Mutating a nanobody against a stress responsive A/B barrel domain

The starting design is a nanobody modelled against a stress responsive A/B barrel domain from Streptomycetaceae, resting on the target's helices with CDR3 reaching over to its strands. Every structure and binding outcome here is a computer prediction, and none has been measured.

Target: MIRNIVFFKLNDGVTAENPDVAAGVELVEALEKEIPEIRQWEFGGHALDRMPISYDFALNSLFEDVDAFLRFMHHPAHQAVIAHWQTFSSWVVVDMDV

Starting nanobody: QVQLVESGGGLVQAGGSLRLSCAASGSTSSIQSTGWYRQAPGKQRELVAVISSEGKTSYADSVEGRSTISSDNAKNTVYLQLSSLKPEDTAVYYCNALALDSGPFRSDRSYWGQGTQVTVSS

Folding the sequences together gives this model.
């Protein structure tokens, strides 16, 4: 199986209260019901300020195999999420074979 | 930046074949995967096929057995071969590339072509 972990960082001057960010959160959360390849989907904002450097959001997702992950990456709903989030954020990814 | 140009569309009779081309230019070595999509009038855009930079392919159920996606890395071009075409395959066909950006975060960036029309007559 493939586990995809994503950490998002908002651009300088952008906060979680920004309406574009709020709309972006709704788009990410909607993917679970829109994309049948998704086995597990957990998304959340940064909650505890105990470290000097942190990311702003995290996504933890699970897919059956590389084929399912590739279809997910190119699903129109996921592409819309990328297009929206790339206007105010950047992110890093780990894809694990589990 | 990546730029994509689709070509090879046109009018074809039912049962016929077409080969669509998606030519990429710019930072093409950063492309991780390329997908072909289609959008019929009044319909939502749907994935048709995808190919990774490593050659892994996947197909939508609606075109499985009737399409082949392939790449020519020397020409930076991804092809979609369509066969046994039906009037319901009539749509604008788009290609999309996911490519890594060069910033300190290596985010996937999404790039779209302008589309090429395929019309299948009965």
């Amino acid at each position: 199986m493939i586990r995809n972990i994503v950490f998002f960082k908002l651009n300088d001057g952008v906060t979680a209260e920004n309406p574009d960010v709020a709309a972006g959160v709704e788009l990410v959360e909607a993917l679970e019901k829109e994309i049948p390849e998704i086995r597990q989907w957990e998304f959340g904002g940064h909650a505890l300020d105990r470290m000097p450097i942190s990311y702003d959001f995290a996504l933890n997702s699970l897919f059956e195999d590389v084929d399912a992950f590739l279809r997910f990456m190119h699903h129109p709903a996921h592409q819309a999420v990328i297009a929206h989030w790339q206007t105010f954020s950047s992110w890093v990814v780990v894809d694990m074979d589990v | 930046q990546v730029q994509l140009v689709e070509s090879g569309g046109g009018l074809v009779q039912a049962g016929g074949s077409l080969r669509l081309s998606c030519a990429a230019s710019g930072s093409t070595s950063s492309i991780q995967s390329t997908g072909w999509y289609r959008q019929a009038p009044g319909k939502q855009r749907e994935l048709v096929a995808v190919i990774s930079s490593e050659g892994k392919t996947s197909y939508a159920d609606s075109v499985e057995g009737r399409s082949t996606i392939s790449s020519d890395n020397a020409k930076n071009t991804v092809y979609l071969q369509l066969s046994s075409l039906k009037p319901e395959d009539t749509a604008v066909y788009y290609c999309n590339a996911l490519a890594l950006d060069s910033g300190p975060f290596r985010s996937d960036r999404s790039y779209w072509g302008q589309g090429t029309q395929v019309t299948v007559s009965s």

Numbering runs sequentially along each chain, not by an antibody scheme. The binder's Ser33, Tyr37, Leu47 and Val50 surround the target's His74, while its Lys56 forms a salt bridge with the target's Asp67. In CDR3, Asn96 and Ser110 hydrogen bond to the target's Gln79, and Phe105, Ser107 and Arg109 lie on or near the strand carrying the target's Trp91. Each mutant is made from the best design so far, called the template, and compared with it.

1. Does the V50Y mutant bind about as well as the template? No, it is predicted to bind worse. Val50 in CDR2 sits against the target's Leu70 and His74, and with tyrosine there the model finds no reliable pose. The larger ring may be hard to accommodate in this version of the interface.

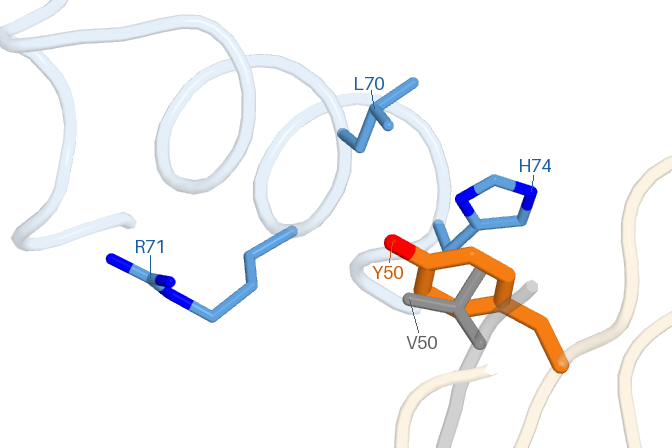
V50Y beside the target's Leu70, Arg71 and His74, with the old side chain gray, the new one orange and target residues blue. In every panel, a dashed line is a polar contact in that particular model; some don't hold up in repeat predictions, and the text doesn't count them.

2. If the R109P mutant were built, would it beat the template? Probably not; it is predicted to fall far short. Arg109 in CDR3 lies against the target's Gln86 and hydrogen bonds to its backbone. The mutant has no dependable pose, plausibly because proline lacks arginine's reach and hydrogen bond donors and also constrains the loop.

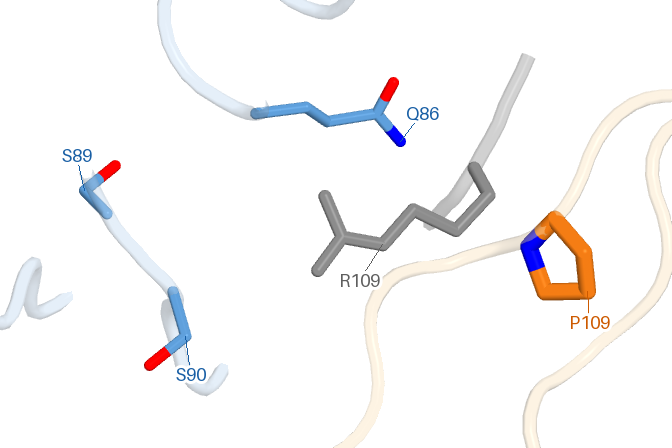
R109P with the target's Gln86, Ser89 and Ser90.

3. Would ordering S107R give me a better binder? No, the prediction is a worse one. Ser107 in CDR3 touches the target's Trp91 and hydrogen bonds to its backbone, whereas the mutant cannot be placed with confidence. A small hydroxyl probably suits this close approach to a strand better than a long, charged side chain.

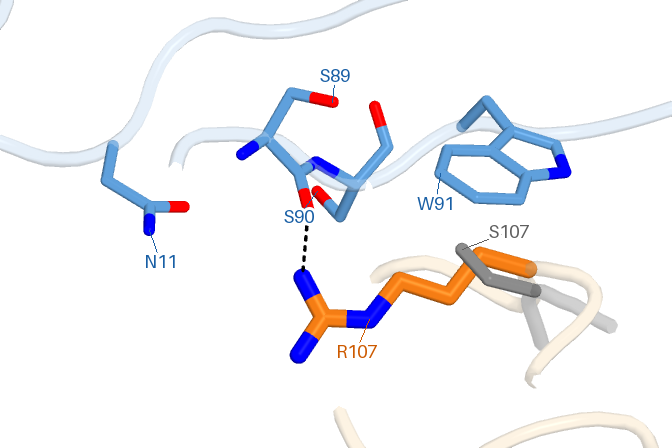
S107R with the target's Asn11, Ser89, Ser90 and Trp91.

4. Is the binder weaker or stronger with S52D and S107L together? Weaker, by prediction, and its pose is uncertain. Ser52 in CDR2 rests on the target's Leu70, an unpromising neighbour for a charged aspartate. Leucine at 107 lacks the hydroxyl for bonding to the target's Trp91 backbone. Either mutation could be responsible.

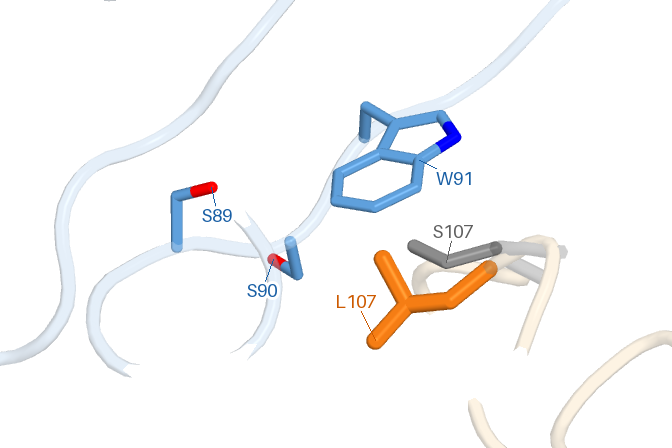
S107L with the target's Ser89, Ser90 and Trp91.

5. Does the R109Y mutant bind the target more tightly than the template? No, predicted binding is weaker, and no convincing pose emerges. Tyrosine can donate a hydrogen bond, but its rigid ring may be unable to follow arginine's path along the target's Gln86 to the backbone.

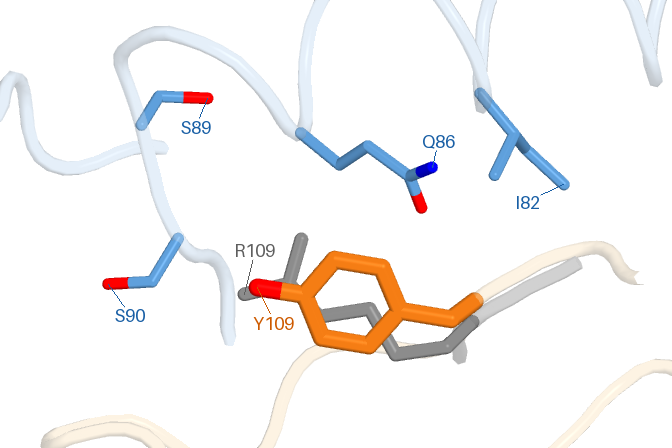
R109Y with the target's Ile82, Gln86, Ser89 and Ser90.

6. Is it true that R109Q and the template bind about equally? No, the mutant is expected to bind worse, and its placement is unresolved. Glutamine is flexible and polar but shorter and uncharged, so the contact with the target's Gln86 seems to need more than just any donor.

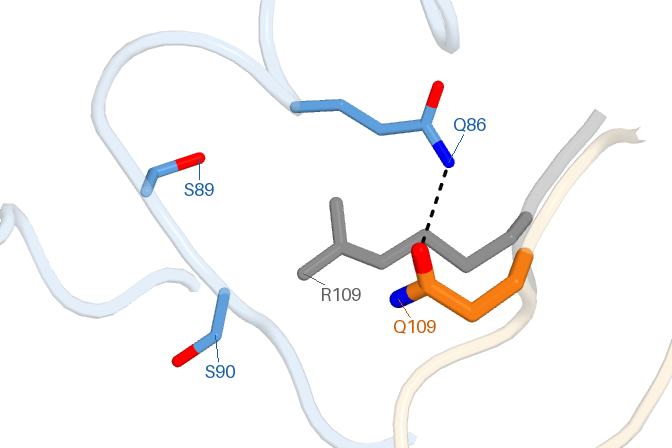
R109Q with the target's Gln86, Ser89 and Ser90.

7. Would a mutant built with S33F and F105G outdo the template? Probably not; it is modelled as far worse, with no trustworthy pose. Phenylalanine at 33 in CDR1 cannot make serine's hydrogen bond to the target's His74. Glycine at 105 removes a CDR3 ring that lies against the target's Lys9, Tyr55, Ser90, Trp91 and Val92. The two effects cannot be separated.

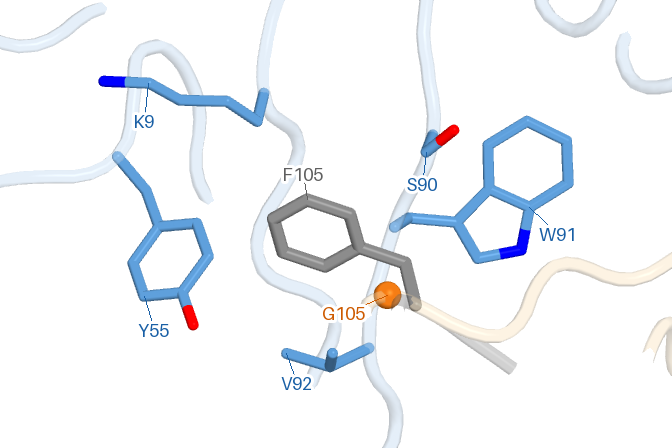
F105G, laid onto the earlier design's pose, with the target's Lys9, Tyr55, Ser90, Trp91 and Val92.

8. Would I get a better binder by ordering L98W? Yes, the prediction is a better one, and it becomes the template. Leu98 in CDR3 touches the target's Met73, His74 and Ile82. Tryptophan keeps these contacts, extends to His78 and Gln79, and hydrogen bonds to the Met73 backbone, so its broad ring and NH both appear useful. Elsewhere, the binder's Tyr37 gains a hydrogen bond to the target's Gln79 but leaves Pro76, and the binder's Ser58 lets go of the target's Arg71.

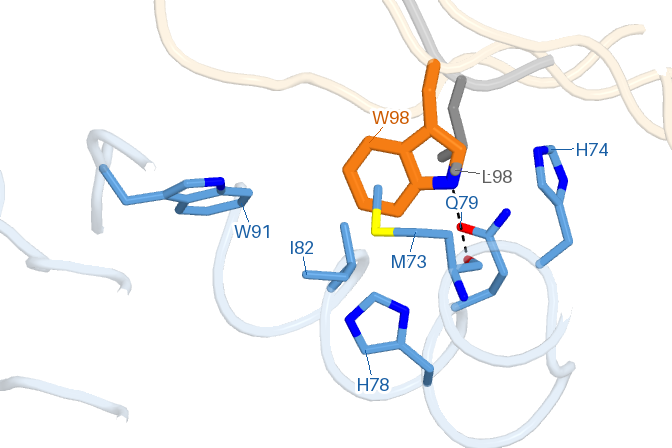
L98W with the target's Met73, His74, His78, Gln79, Ile82 and Trp91.

9. Does V50Y make this template weaker or stronger? Stronger, in the model, and it is carried forward. Tyrosine touches the target's Leu70 and His74 just as valine does. Meanwhile the binder's Tyr37 loses a hydrogen bond to His74, and Trp98 loses both its His74 contact and its bond to the target's Met73, so the contacts do not explain the gain. The same mutation fares worse before Trp98 is present, showing that its value depends on the surrounding residues.

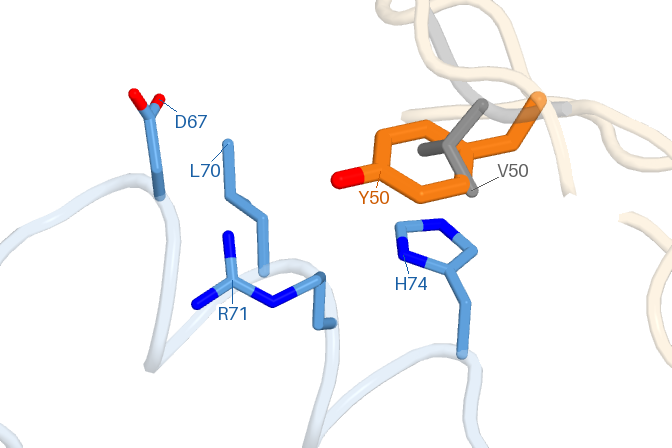
V50Y with the target's Asp67, Leu70, Arg71 and His74.

10. Does R109M tighten binding to the target? No, predicted binding is far weaker. In this template Arg109 lies along the target's Gln86 and hydrogen bonds to the backbone of Ser89. Methionine keeps the Gln86 contact and adds one with Trp91, but cannot make that bond. Taken with the other replacements here, this suggests that arginine's length and charged, hydrogen bonding tip are needed together.

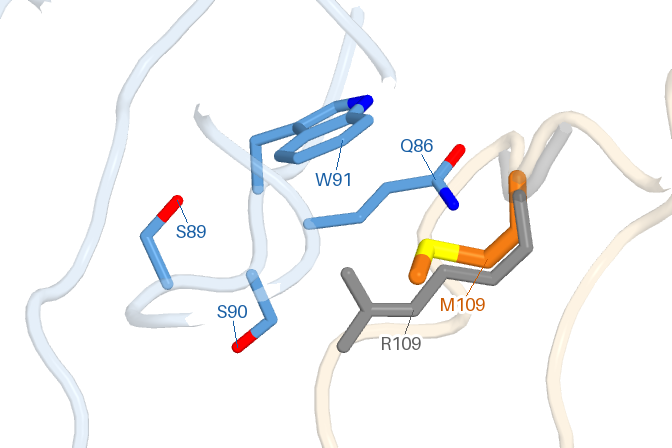
R109M with the target's Gln86, Ser89, Ser90 and Trp91.

11. Are the R106P mutant and the template about equal as binders? No, the mutant is predicted to bind better and takes over as template. Arg106 in CDR3 has no consistent contact with the target, and proline only grazes the target's Trp91. Direct contacts explain little, though proline may steady the loop in a useful shape.

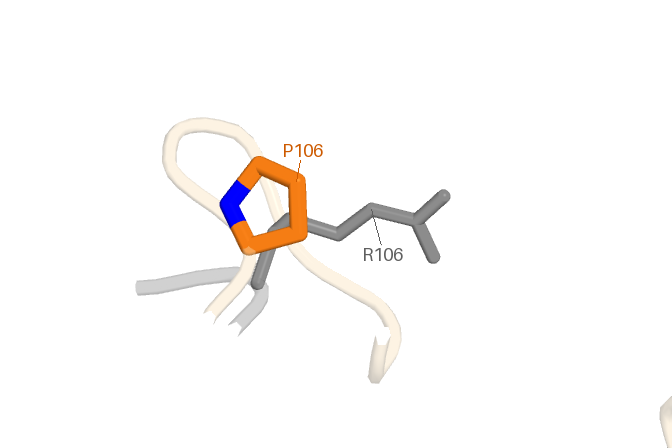
R106P, with no target residue close enough to be drawn.

12. Supposing Y50Q were built, would it beat the template? Probably not; the model puts it far behind and cannot settle on a pose. Tyr50 covers the target's Leu70 and His74. Valine and tyrosine both offer them a nonpolar surface, which glutamine's amide probably replaces poorly.

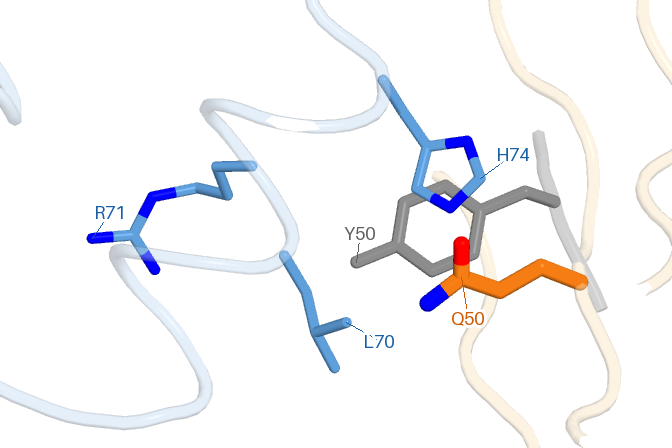
Y50Q with the target's Leu70, Arg71 and His74.

13. Would ordering K56R improve on the binder I have now? No, it is predicted to be equivalent, so lysine stays. Both residues at this CDR2 position form a salt bridge with the target's Asp67 and touch Leu70. Arginine also reaches the target's Val66, without evident benefit, so either positive side chain seems to serve.

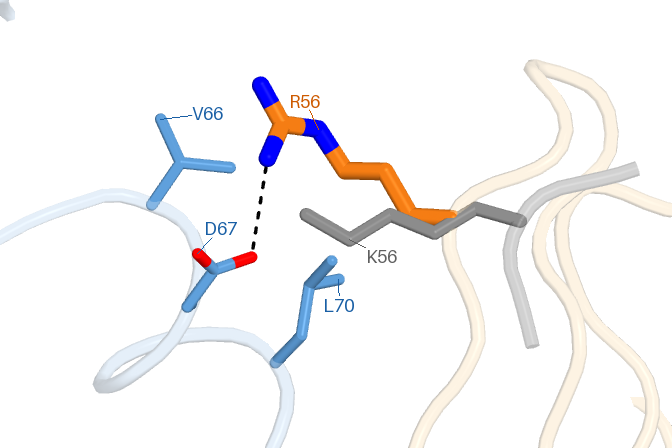
K56R with the target's Val66, Asp67 and Leu70.

14. Weaker or stronger with both S58W and D108E? The prediction is stronger, and both enter the template. Ser58 in CDR2 has no lasting target contact by now, whereas tryptophan lies against the target's Arg71, a favorable kind of pairing between ring and cation. In CDR3, glutamate keeps Asp108's hydrogen bond to the target's Trp91, and its longer chain also rests on Trp91 and Val93. The binder's Tyr37 regains its bond to His74, while its Leu47 and Tyr50 pick up the target's Pro76 and Arg71 respectively. Neither mutation can be credited alone.

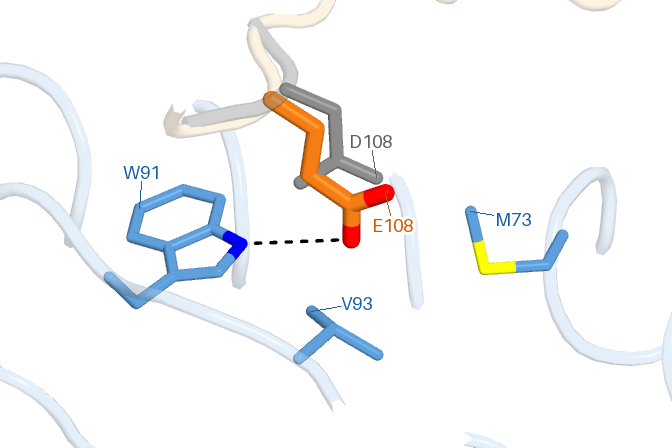
D108E with the target's Met73, Trp91 and Val93.

15. Does the G35Q mutant hold the target more tightly than the template? No, computed binding is far weaker, with no credible pose. Gly35 in CDR1 only brushes the target's His74. Its lack of a side chain probably leaves room that glutamine would crowd.

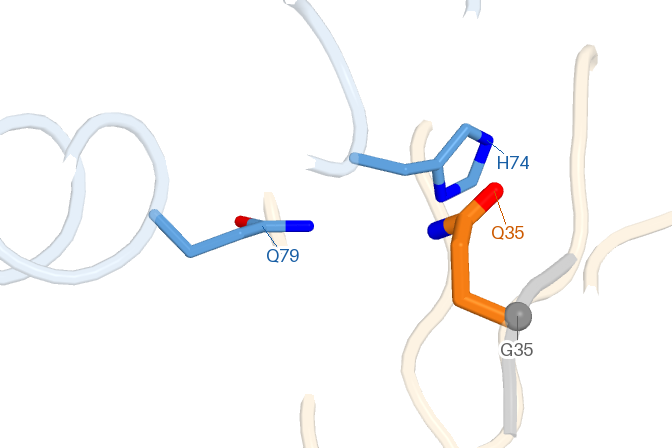
G35Q, laid onto the earlier design's pose, with the target's His74 and Gln79.

16. Is it fair to say that F105L binds about as well as the template? Yes, they are predicted to be about equal, and phenylalanine stays. In this template Phe105 only skims the target's Tyr55 and Val92, and leucine does likewise, so the ring appears dispensable. The binder's Arg109 loses its bond to the target's Ser89 backbone without evident cost, so that bond alone cannot explain the preference for arginine.

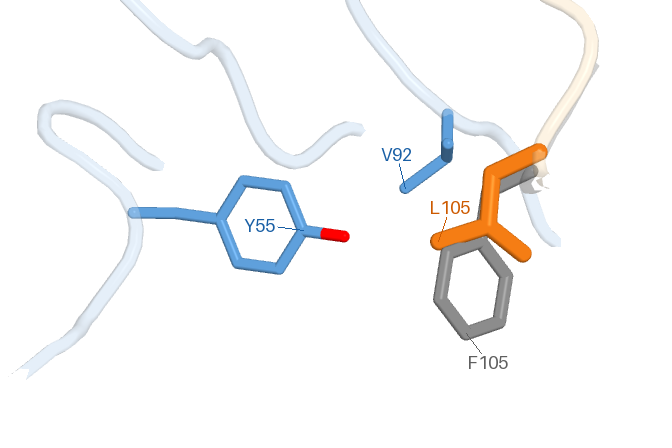
F105L with the target's Tyr55 and Val92.

17. If W58L were made, would it surpass the template? Probably not; it is expected to be far worse. Leucine gives up tryptophan's contact with the target's Arg71 and hardly reaches Leu70 and His74. The binder's Ser33 and Tyr37 lose hydrogen bonds to His74, and Tyr37 leaves the target's Pro76. New contacts from the binder's Gln44 to Pro76 and Trp98 to the target's Trp91 do not compensate. The large ring may help keep the whole interface aligned.

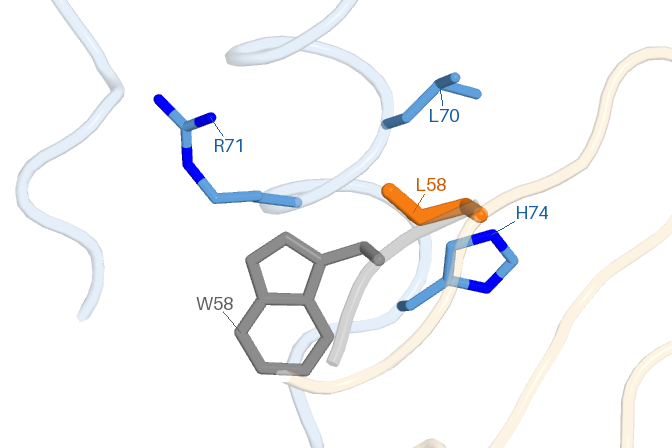
W58L with the target's Leu70, Arg71 and His74.

18. Would ordering S107I get me a better binder? No, a worse one is predicted. Serine's hydrogen bond to the target's Trp91 backbone disappears, and isoleucine makes only glancing contact with Ser90 and Trp91. The binder's Glu108 also loses hold of Trp91, and Arg109 loses its bond to the target's Ser89. As with arginine and leucine here, a bulkier side chain without the hydroxyl seems to suit the strand poorly.

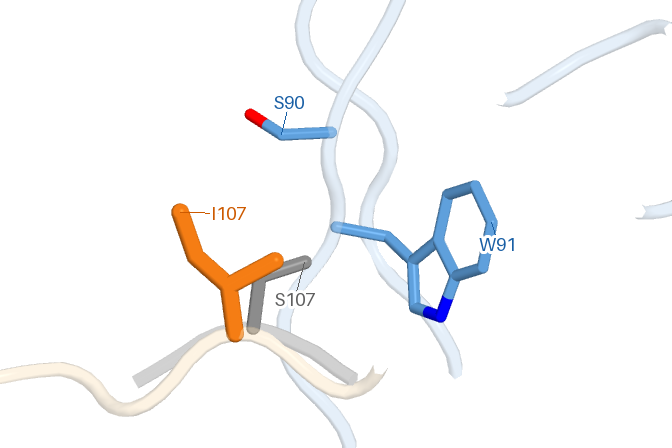
S107I with the target's Ser90 and Trp91.

The best design overall carries V50Y, S58W, L98W, R106P and D108E. It is predicted to bind far better than the start, with a confidently modelled interface in which Tyr50 hydrogen bonds to the target's Arg71 backbone and Trp98 again bonds to its Met73 backbone.

Final nanobody: QVQLVESGGGLVQAGGSLRLSCAASGSTSSIQSTGWYRQAPGKQRELVAYISSEGKTWYADSVEGRSTISSDNAKNTVYLQLSSLKPEDTAVYYCNAWALDSGPFPSERSYWGQGTQVTVSS

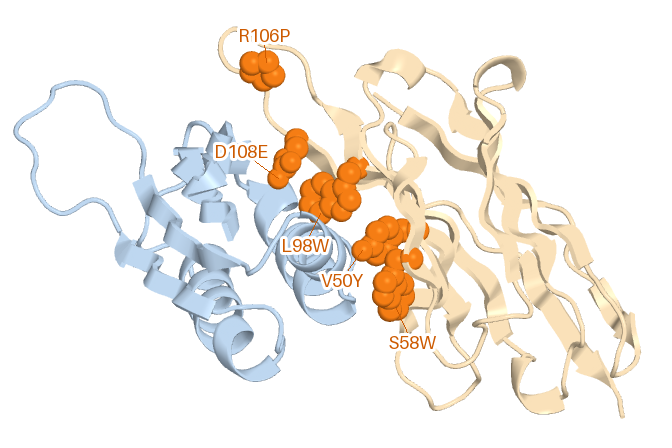
The final complex, with the target pale blue, the binder pale orange and side chains that differ from the start as orange spheres.

What does this target want from a binder? Along its helices, from Leu70 to Ile82, the predictions favor large aromatic residues: tryptophan at binder positions 58 and 98 and, once Trp98 is present, tyrosine at 50. The target's His74 and Gln79 keep polar partners in the binder's Ser33, Tyr37, Asn96 and Ser110, and its Asp67 accepts either lysine or arginine at 56.

Near the target's Gln86 and Trp91, the predictions favor serine at binder position 107, arginine at 109 and proline at 106. Glutamate at 108 is supported only together with Trp58, and 105 tolerates leucine. They argue against crowding Gly35, enlarging Ser107, replacing Arg109, or trading the rings at 50 and 58 for glutamine and leucine respectively.